# Mutating a minibinder against GldH

The binder covers a stretch of strands and neighboring loops on GldH, a gliding motility lipoprotein from Flavobacteriaceae. The strands offer both oily and polar side chains, while the loops carry several charged ones.

Target sequence: MITNNKRNLFKFVALSTVMAFTACTTTDFFNEYKSLPDGWKKSEPTVFDFESLDTITKHDAYINIRTKSDYPYSNLFLIVKMFPPEGVATVDTLQYQMANADGTMLGTGFTDVKEHKLIWRKKVVFKKQGVYKIEVEHAMRKVNEVKGDAVLNGITEIGLQVQ

Starting 85-residue binder: EEEFEPEMDPERKQRLLRELEKVKDEKDPYKRAKKAIKVGEEVGLEPLGEQIMDPSYLFFRDKETGELLLIFIDKNGNAKPYRLD

Modelled complex:
């Protein structure tokens, strides 16, 4: 009699613990930021790693950008590479408007730092179990230059947010 | 330079270059950029973005190779394709 009650209590406690941990993380599957205190070097893509063991859940994924008022462009061009745990890497090219036509920065915030939540993929499924690597690099260029900017200033942080 | 050379098939590249020479006749930078986008599409380049934000820098994905390309148009209207670094 006591053994049955203890087994059911273990199952209830284990289920509750799993649900509590899941509830504590349900706002985001992954959410990390990287600081760019010395500007964003084109030769040094920003890297995010996460593990996925769930092969059926659909996620919305964002590149989050924090800009200062000295960001010198009205747009942002990004190259995002995804390296799955196995199989072929994918490459996405993304272009975002960062400022209004009058030059005022888009994004949210009351300070000179604005946050931009930029869609990368909607309803993406991580079909392979294991570690995914995401590389994010800028593709910005100065006026009349073909070569990309070696260092892009005015972005203080880059985040990967997977809901 | 060679490090910026597109991987595009030589026949497609020559056709692209010939048609890009024709956009030089358009002196308005935005109209010229729109013509260059059309030329790129005719040779299988998919333009990136919905509007022209800078008429000197036109970004594409080559639908045949998957390569990312830049068509740079200088102030004199000379348009040339480059591999995106």
């Amino acid at each position: 009699m006591i053994t049955n009650n203890k087994r059911n209590l273990f199952k209830f406690v284990a289920l509750s613990t799993v649900m509590a941990f899941t509830a504590c993380t349900t706002t985001d599957f992954f959410n990390e930021y990287k600081s760019l205190p010395d500007g964003w070097k084109k030769s040094e893509p920003t890297v995010f790693d996460f593990e996925s063991l769930d092969t059926i859940t659909k996620h919305d994924a964002y590149i989050n950008i924090r800009t200062k008022s000295d960001y010198p462009y009205s747009n942002l061009f990004l190259i995002v590479k995804m390296f799955p745990p196995e199989g072929v890497a994918t490459v996405d090219t993304l272009q975002y408007q960062m400022a209004n036509a009058d030059g005022t920065m888009l994004g949210t915030g009351f300070t000179d730092v604005k946050e931009h939540k930029l869609i990368w993929r909607k309803k993406v499924v991580f079909k392979k179990q294991g570690v995914y690597k995401i590389e994010v690099e800028h593709a910005m260029r100065k006026v009349n230059e073909v070569k990309g900017d070696a260092v892009l200033n005015g972005i203080t942080e880059i985040g990967l947010q997977v809901q | 330079e060679e490090e910026f050379e597109p991987e595009m098939d030589p026949e497609r590249k020559q056709r692209l270059l010939r048609e890009l020479e024709k956009v030089k006749d358009e002196k308005d930078p935005y109209k010229r950029a729109k013509k260059a986008i059309k030329v790129g599409e005719e040779v299988g380049l998919e333009p990136l973005g919905e509007q022209i934000m800078d008429p000197s820098y036109l970004f594409f994905r080559d639908k045949e190779t998957g390569e990312l390309l830049l068509i740079f148009i200088d102030k004199n209207g000379n348009a040339k394709p480059y591999r995106l670094d």

All structures and binding effects here are model predictions, so experiments might show something different. Each trial mutates the incumbent, the best design so far, and is judged against it.

## Trial 1: L84P and D85Q

Problem: Were the binder to carry L84P and D85Q, how would it fare against the incumbent?

Solution: It is predicted to do far worse, with no reliable placement on GldH. In the binder's tail, L84 rests against target F77. D85 forms a salt bridge with target R141, lies against K42 and K147, and hydrogen-bonds with K42 and G148 through backbone atoms. Proline restricts the tail and glutamine removes a charge, and either could be responsible.

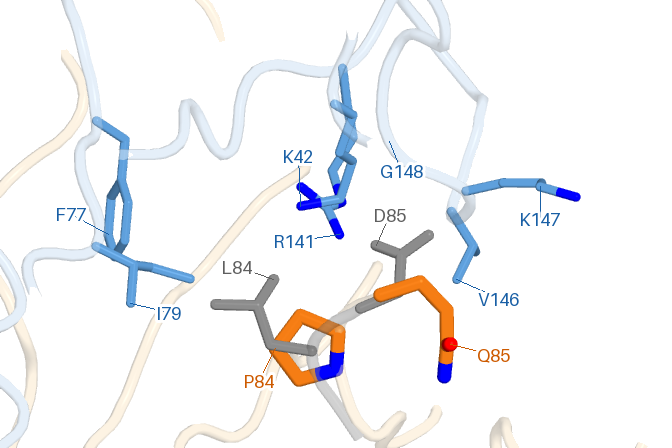
L84P and D85Q laid onto the earlier pose near target F77, K42 and R141, with old side chains gray, new ones orange and target residues blue. Throughout, dashed lines are the polar contacts of just the one model drawn; the text goes by what most predictions agree on, which may be fewer bonds.

## Trial 2: L70I

Problem: Is the L70I variant an improvement over the incumbent?

Solution: No, it is predicted to be on par. On the binder's third strand, leucine touches target V146, whereas isoleucine touches R141. Binder L68 also reaches target V91, and L84 reaches I79, without net benefit. The incumbent keeps L70.

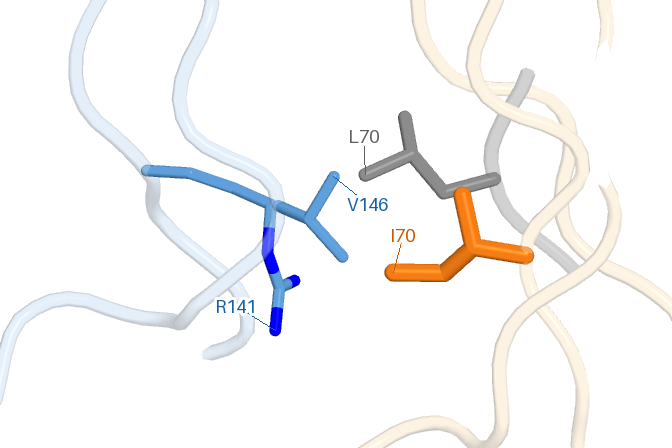
L70I beside target R141 and V146.

## Trial 3: L68A and D85I

Problem: Is L68A with D85I an upgrade?

Solution: No, a large predicted downgrade, with the binding position left uncertain. Binder L68, on the third strand, covers target I79 and T93, which alanine is probably too short to do. Isoleucine at 85 cannot form a salt bridge. Their separate costs are unknown.

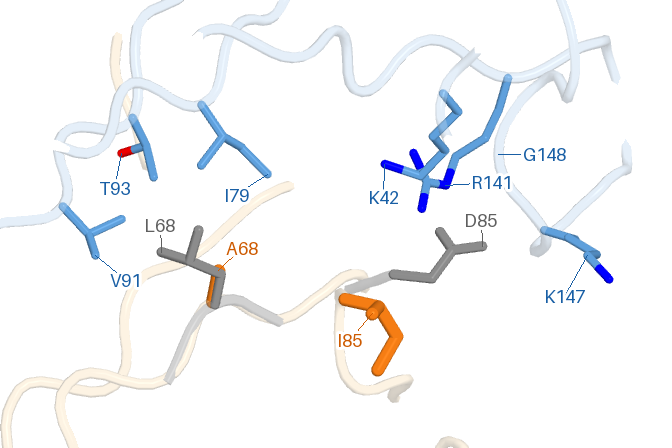
L68A and D85I laid onto the earlier pose near target I79, T93, K42 and R141.

## Trial 4: G49Q and L84W

Problem: How would a binder carrying G49Q and L84W fare?

Solution: Likely far worse than the incumbent, and no dependable pose emerges. Binder G49 has no steady target contact, but glycine may permit a loop shape that glutamine resists. Tryptophan at 84 may instead crowd target F77, where leucine fits.

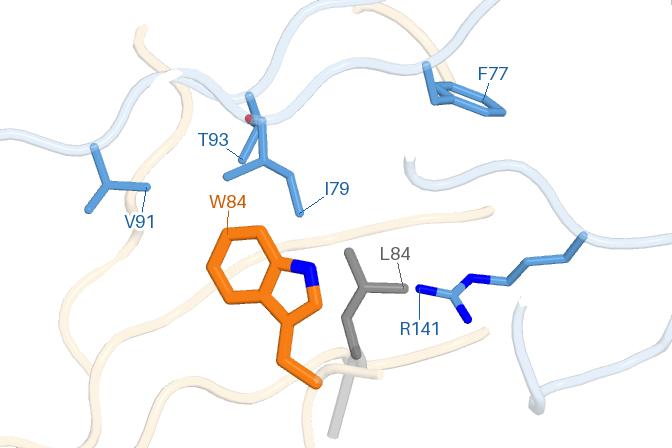
L84W near target F77, I79 and R141.

## Trial 5: D85G

Problem: Does D85G improve on the incumbent?

Solution: No, it is a large predicted step backward, leaving the docking unresolved. Glycine can still make backbone hydrogen bonds, but has no side chain to pair with target R141 or lie against K42 and K147. The aspartate side chain itself therefore seems important.

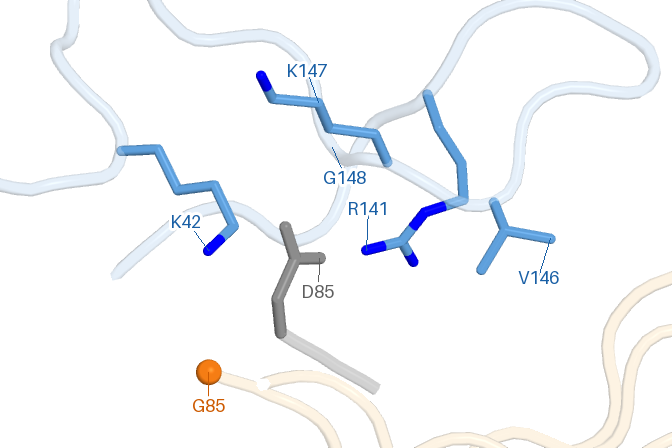
D85G near target K42, R141, K147 and G148.

## Trial 6: L70T

Problem: Is L70T an upgrade?

Solution: No, a predicted downgrade, without a trustworthy pose. Threonine branches like the tolerated isoleucine but is smaller and carries a hydroxyl. The spot beside target V146, which leucine fills, appears to prefer a larger, fully nonpolar side chain.

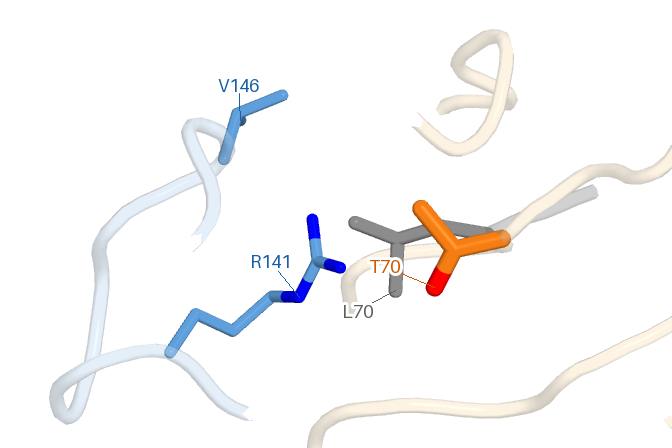
L70T near target R141 and V146.

## Trial 7: F59D

Problem: Were the binder to carry F59D, how would it compare?

Solution: It is expected to be far worse, and it cannot be placed with confidence. F59, on the binder's second strand, leans against target F77. Aspartate removes that oily contact and probably pays heavily for shedding water beside the target's ring.

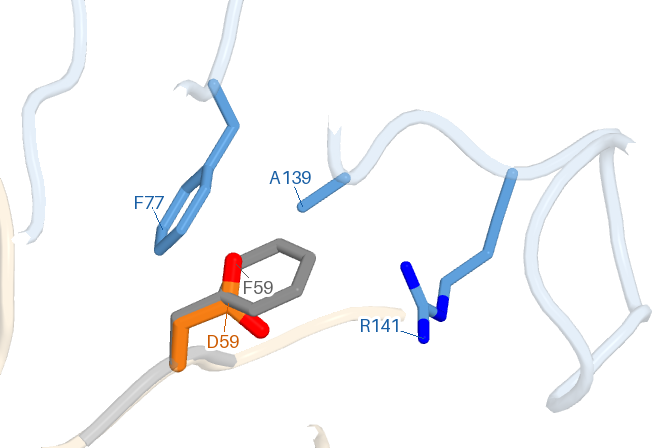
F59D laid onto the earlier pose near target F77, A139 and R141.

## Trial 8: D85Q

Problem: Is D85Q alone an improvement?

Solution: No, it is a predicted step backward, again with an uncertain pose. Glutamine can hydrogen-bond but lacks the charge that pairs aspartate with target R141, so polarity alone seems insufficient. The loss is smaller than in trial 1, suggesting that L84P adds harm there.

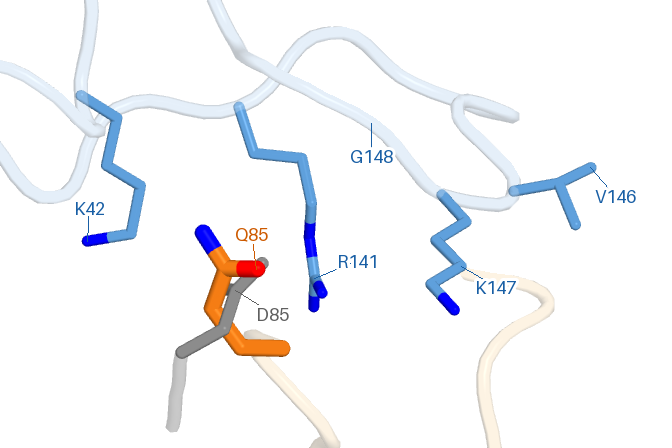
D85Q near target K42, R141 and K147.

## Trial 9: M53P and D85R

Problem: Is M53P with D85R an upgrade?

Solution: No, a large predicted downgrade, with no settled binding mode. Binder M53 reaches from a loop to target Q95 and Q97, and proline would shorten that reach and constrain the backbone. Arginine at 85 brings positive charge toward target K42, R141 and K147. Repulsion is plausible, though neither mutation is isolated.

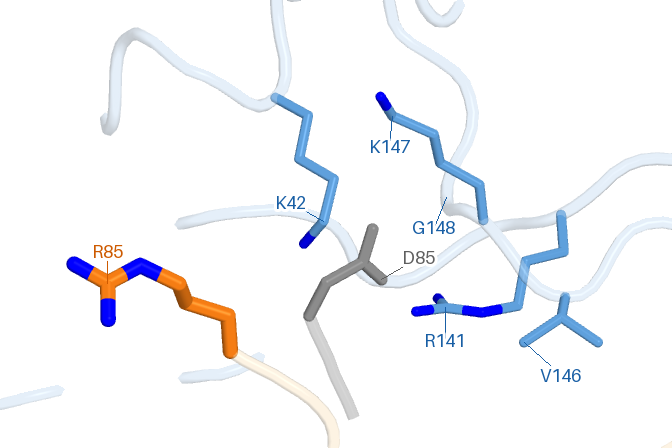
D85R laid onto the earlier pose near target K42, R141 and K147.

## Trial 10: L48N

Problem: How would a binder carrying L48N fare against the incumbent?

Solution: Likely better. In this binder loop, leucine merely rests against target T93. Asparagine keeps that contact and hydrogen-bonds to both the threonine's side chain and its backbone, which may explain the gain. Binder L68 also picks up target V91, and L84 picks up I79, although the same additions bring no advantage in trial 2. L48N is carried forward.

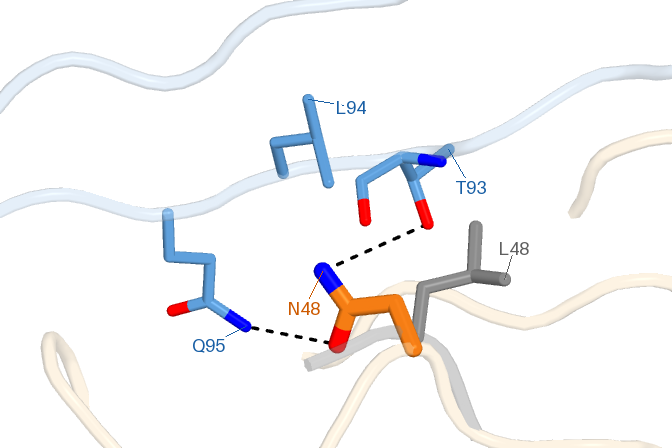
L48N near target T93, L94 and Q95, with the old binder laid onto the new pose.

## Trial 11: F59I and F72L

Problem: Is the variant with F59I and F72L an improvement?

Solution: Yes, a large predicted improvement. Binder I59 touches target F77 and T93, as the incumbent's phenylalanine does. On the third strand, L72 keeps the contacts with target N144 and V146 and adds E145.

Elsewhere, binder M53 gains target N75. Binder Y57 gains F77 but loses its hydrogen bonds to the target backbone around N144 and E145. The smaller side chains may let the surfaces settle together more favorably, but neither can be credited alone. Both join L48N in the incumbent.

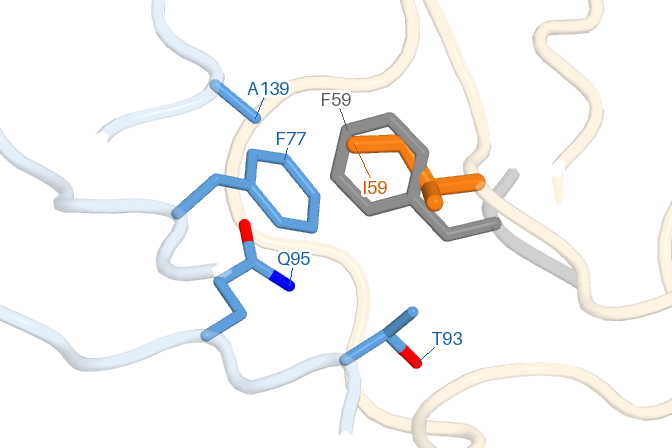
F59I near target F77, T93, Q95 and A139.

## Trial 12: L68W

Problem: Is L68W an upgrade?

Solution: No, a large predicted downgrade, and the pose becomes unreliable. Binder L68 now nestles against target I79, V91 and T93. Tryptophan is also hydrophobic, so its bulk and rigid shape are the likelier trouble.

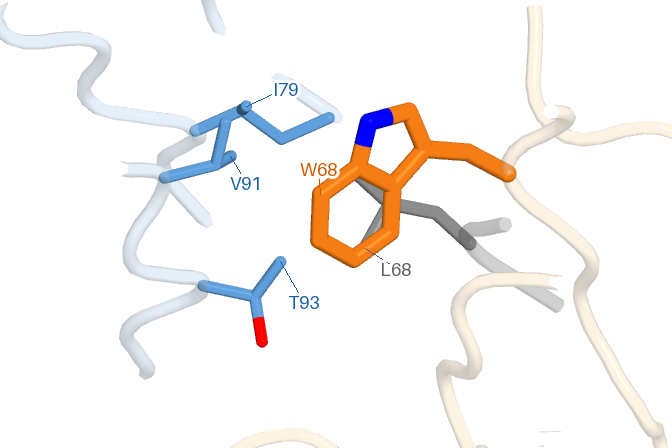
L68W beside target I79, V91 and T93.

## Trial 13: I59L and D74P

Problem: Were the binder to carry I59L and D74P, how would it fare?

Solution: Likely far worse, with no convincing docked arrangement. Leucine changes the branching of the side chain facing target F77 and T93. Binder D74 only grazes target N144, but proline could disrupt the third strand, where it sits. The loss cannot be pinned on leucine alone.

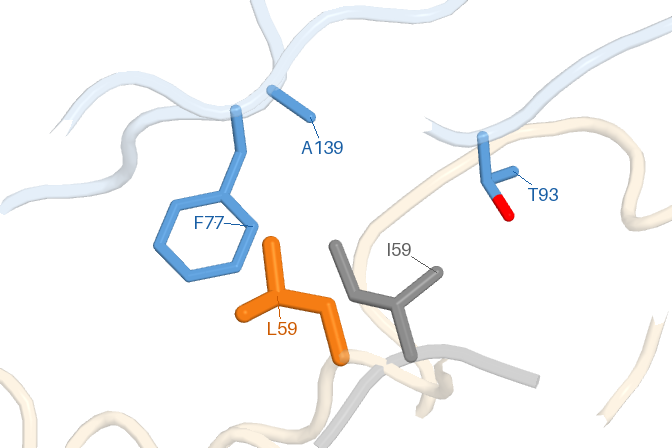
I59L near target F77, T93 and A139.

## Trial 14: D85F

Problem: Does D85F improve on the incumbent?

Solution: No, it is a large predicted step backward, with the placement in doubt. Binder D85 now forms salt bridges with both target K42 and R141, which an uncharged ring cannot replace. As with glycine and glutamine, the missing charge is the likely cause.

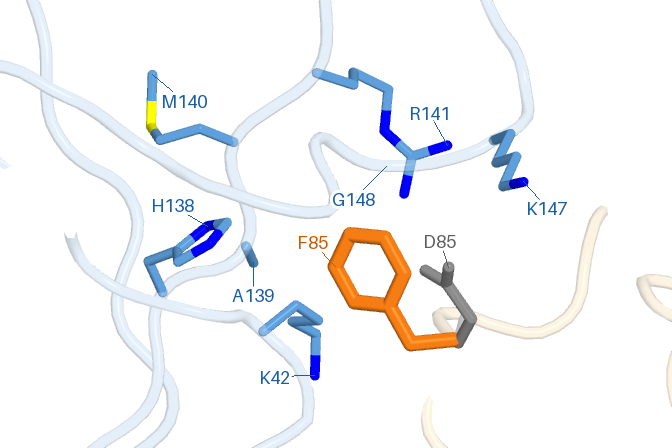
D85F near target K42, R141 and K147.

## Trial 15: R61M

Problem: Is R61M an upgrade?

Solution: No, more of a predicted sidegrade. On the binder's second strand, arginine only brushes target V91, while methionine settles against it. The chemistry suits valine, yet the contact brings no evident benefit, so R61 stays.

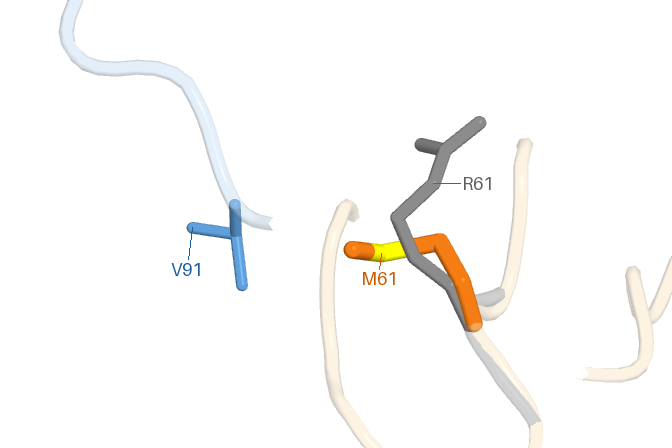
R61M beside target V91.

## Trial 16: I59K

Problem: How would a binder carrying I59K compare?

Solution: It is expected to be far worse and finds no dependable pose. Lysine puts a charge where isoleucine meets target F77 and T93. Since aspartate also fares badly here, the site appears to resist charge of either sign.

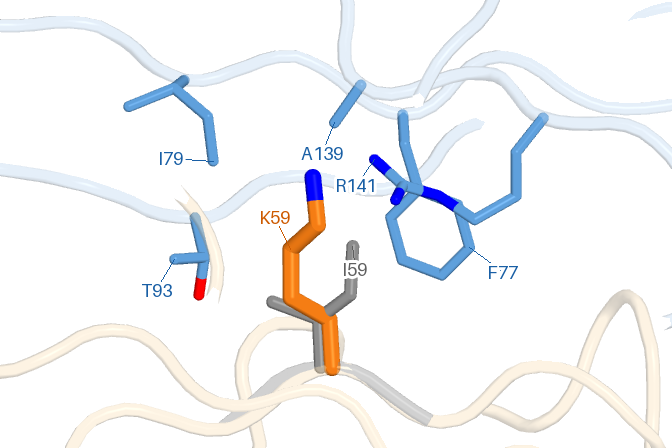
I59K laid onto the earlier pose near target F77, T93 and R141.

## Trial 17: M53Y

Problem: Is the M53Y variant an improvement?

Solution: No, it is predicted to be on par. Tyrosine keeps methionine's contacts with target Q95, Y96 and Q97 but loses N75. This loop position seems to accept either large side chain, and M53 stays.

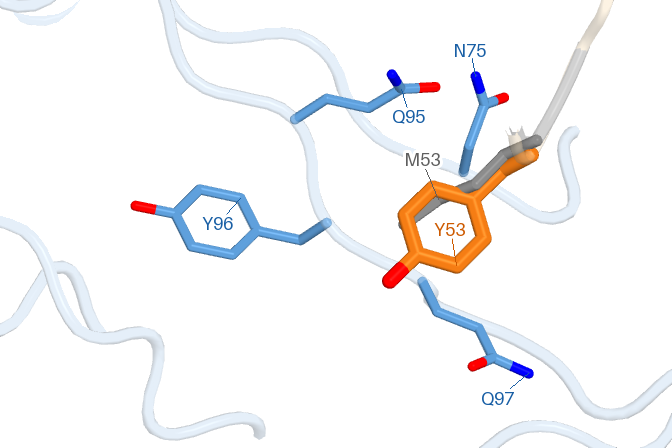
M53Y near target N75, Q95, Y96 and Q97.

## The final design

The best design overall comes from trial 11 and carries L48N, F59I and F72L. It is predicted to bind far better than the start, with a confidently modelled interface.

Final sequence: EEEFEPEMDPERKQRLLRELEKVKDEKDPYKRAKKAIKVGEEVGLEPNGEQIMDPSYLIFRDKETGELLLILIDKNGNAKPYRLD

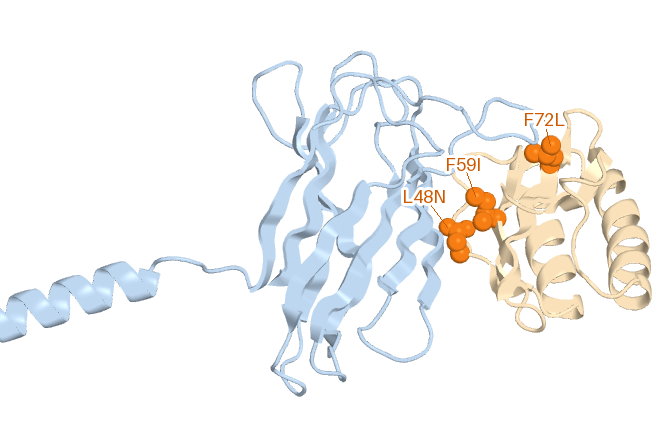
The final complex, with the target pale blue, the binder pale orange and side chains that differ from the start shown as orange spheres.

## What GldH wants from a binder

The predictions favor medium-sized hydrophobic side chains on the binder's strands: I59 against target F77 and T93, L68 against I79, V91 and T93, leucine or isoleucine at 70 near R141 and V146, and L72 along N144 to V146. They also favor aspartate at binder position 85, between target K42 and R141.

Asparagine is preferred to leucine at binder position 48, although in the final model it touches target F77 and T93 without its earlier hydrogen bonds. Binder positions 53 and 61 show some latitude. Binder F4, Y57 and Y82 also contact the target but are untested.

The predictions argue against charge at binder position 59, tryptophan at 68, threonine at 70 and loss of the acidic side chain at 85. Every proline variant also fares badly, though always alongside another mutation. Added contacts alone do not guarantee better predicted binding.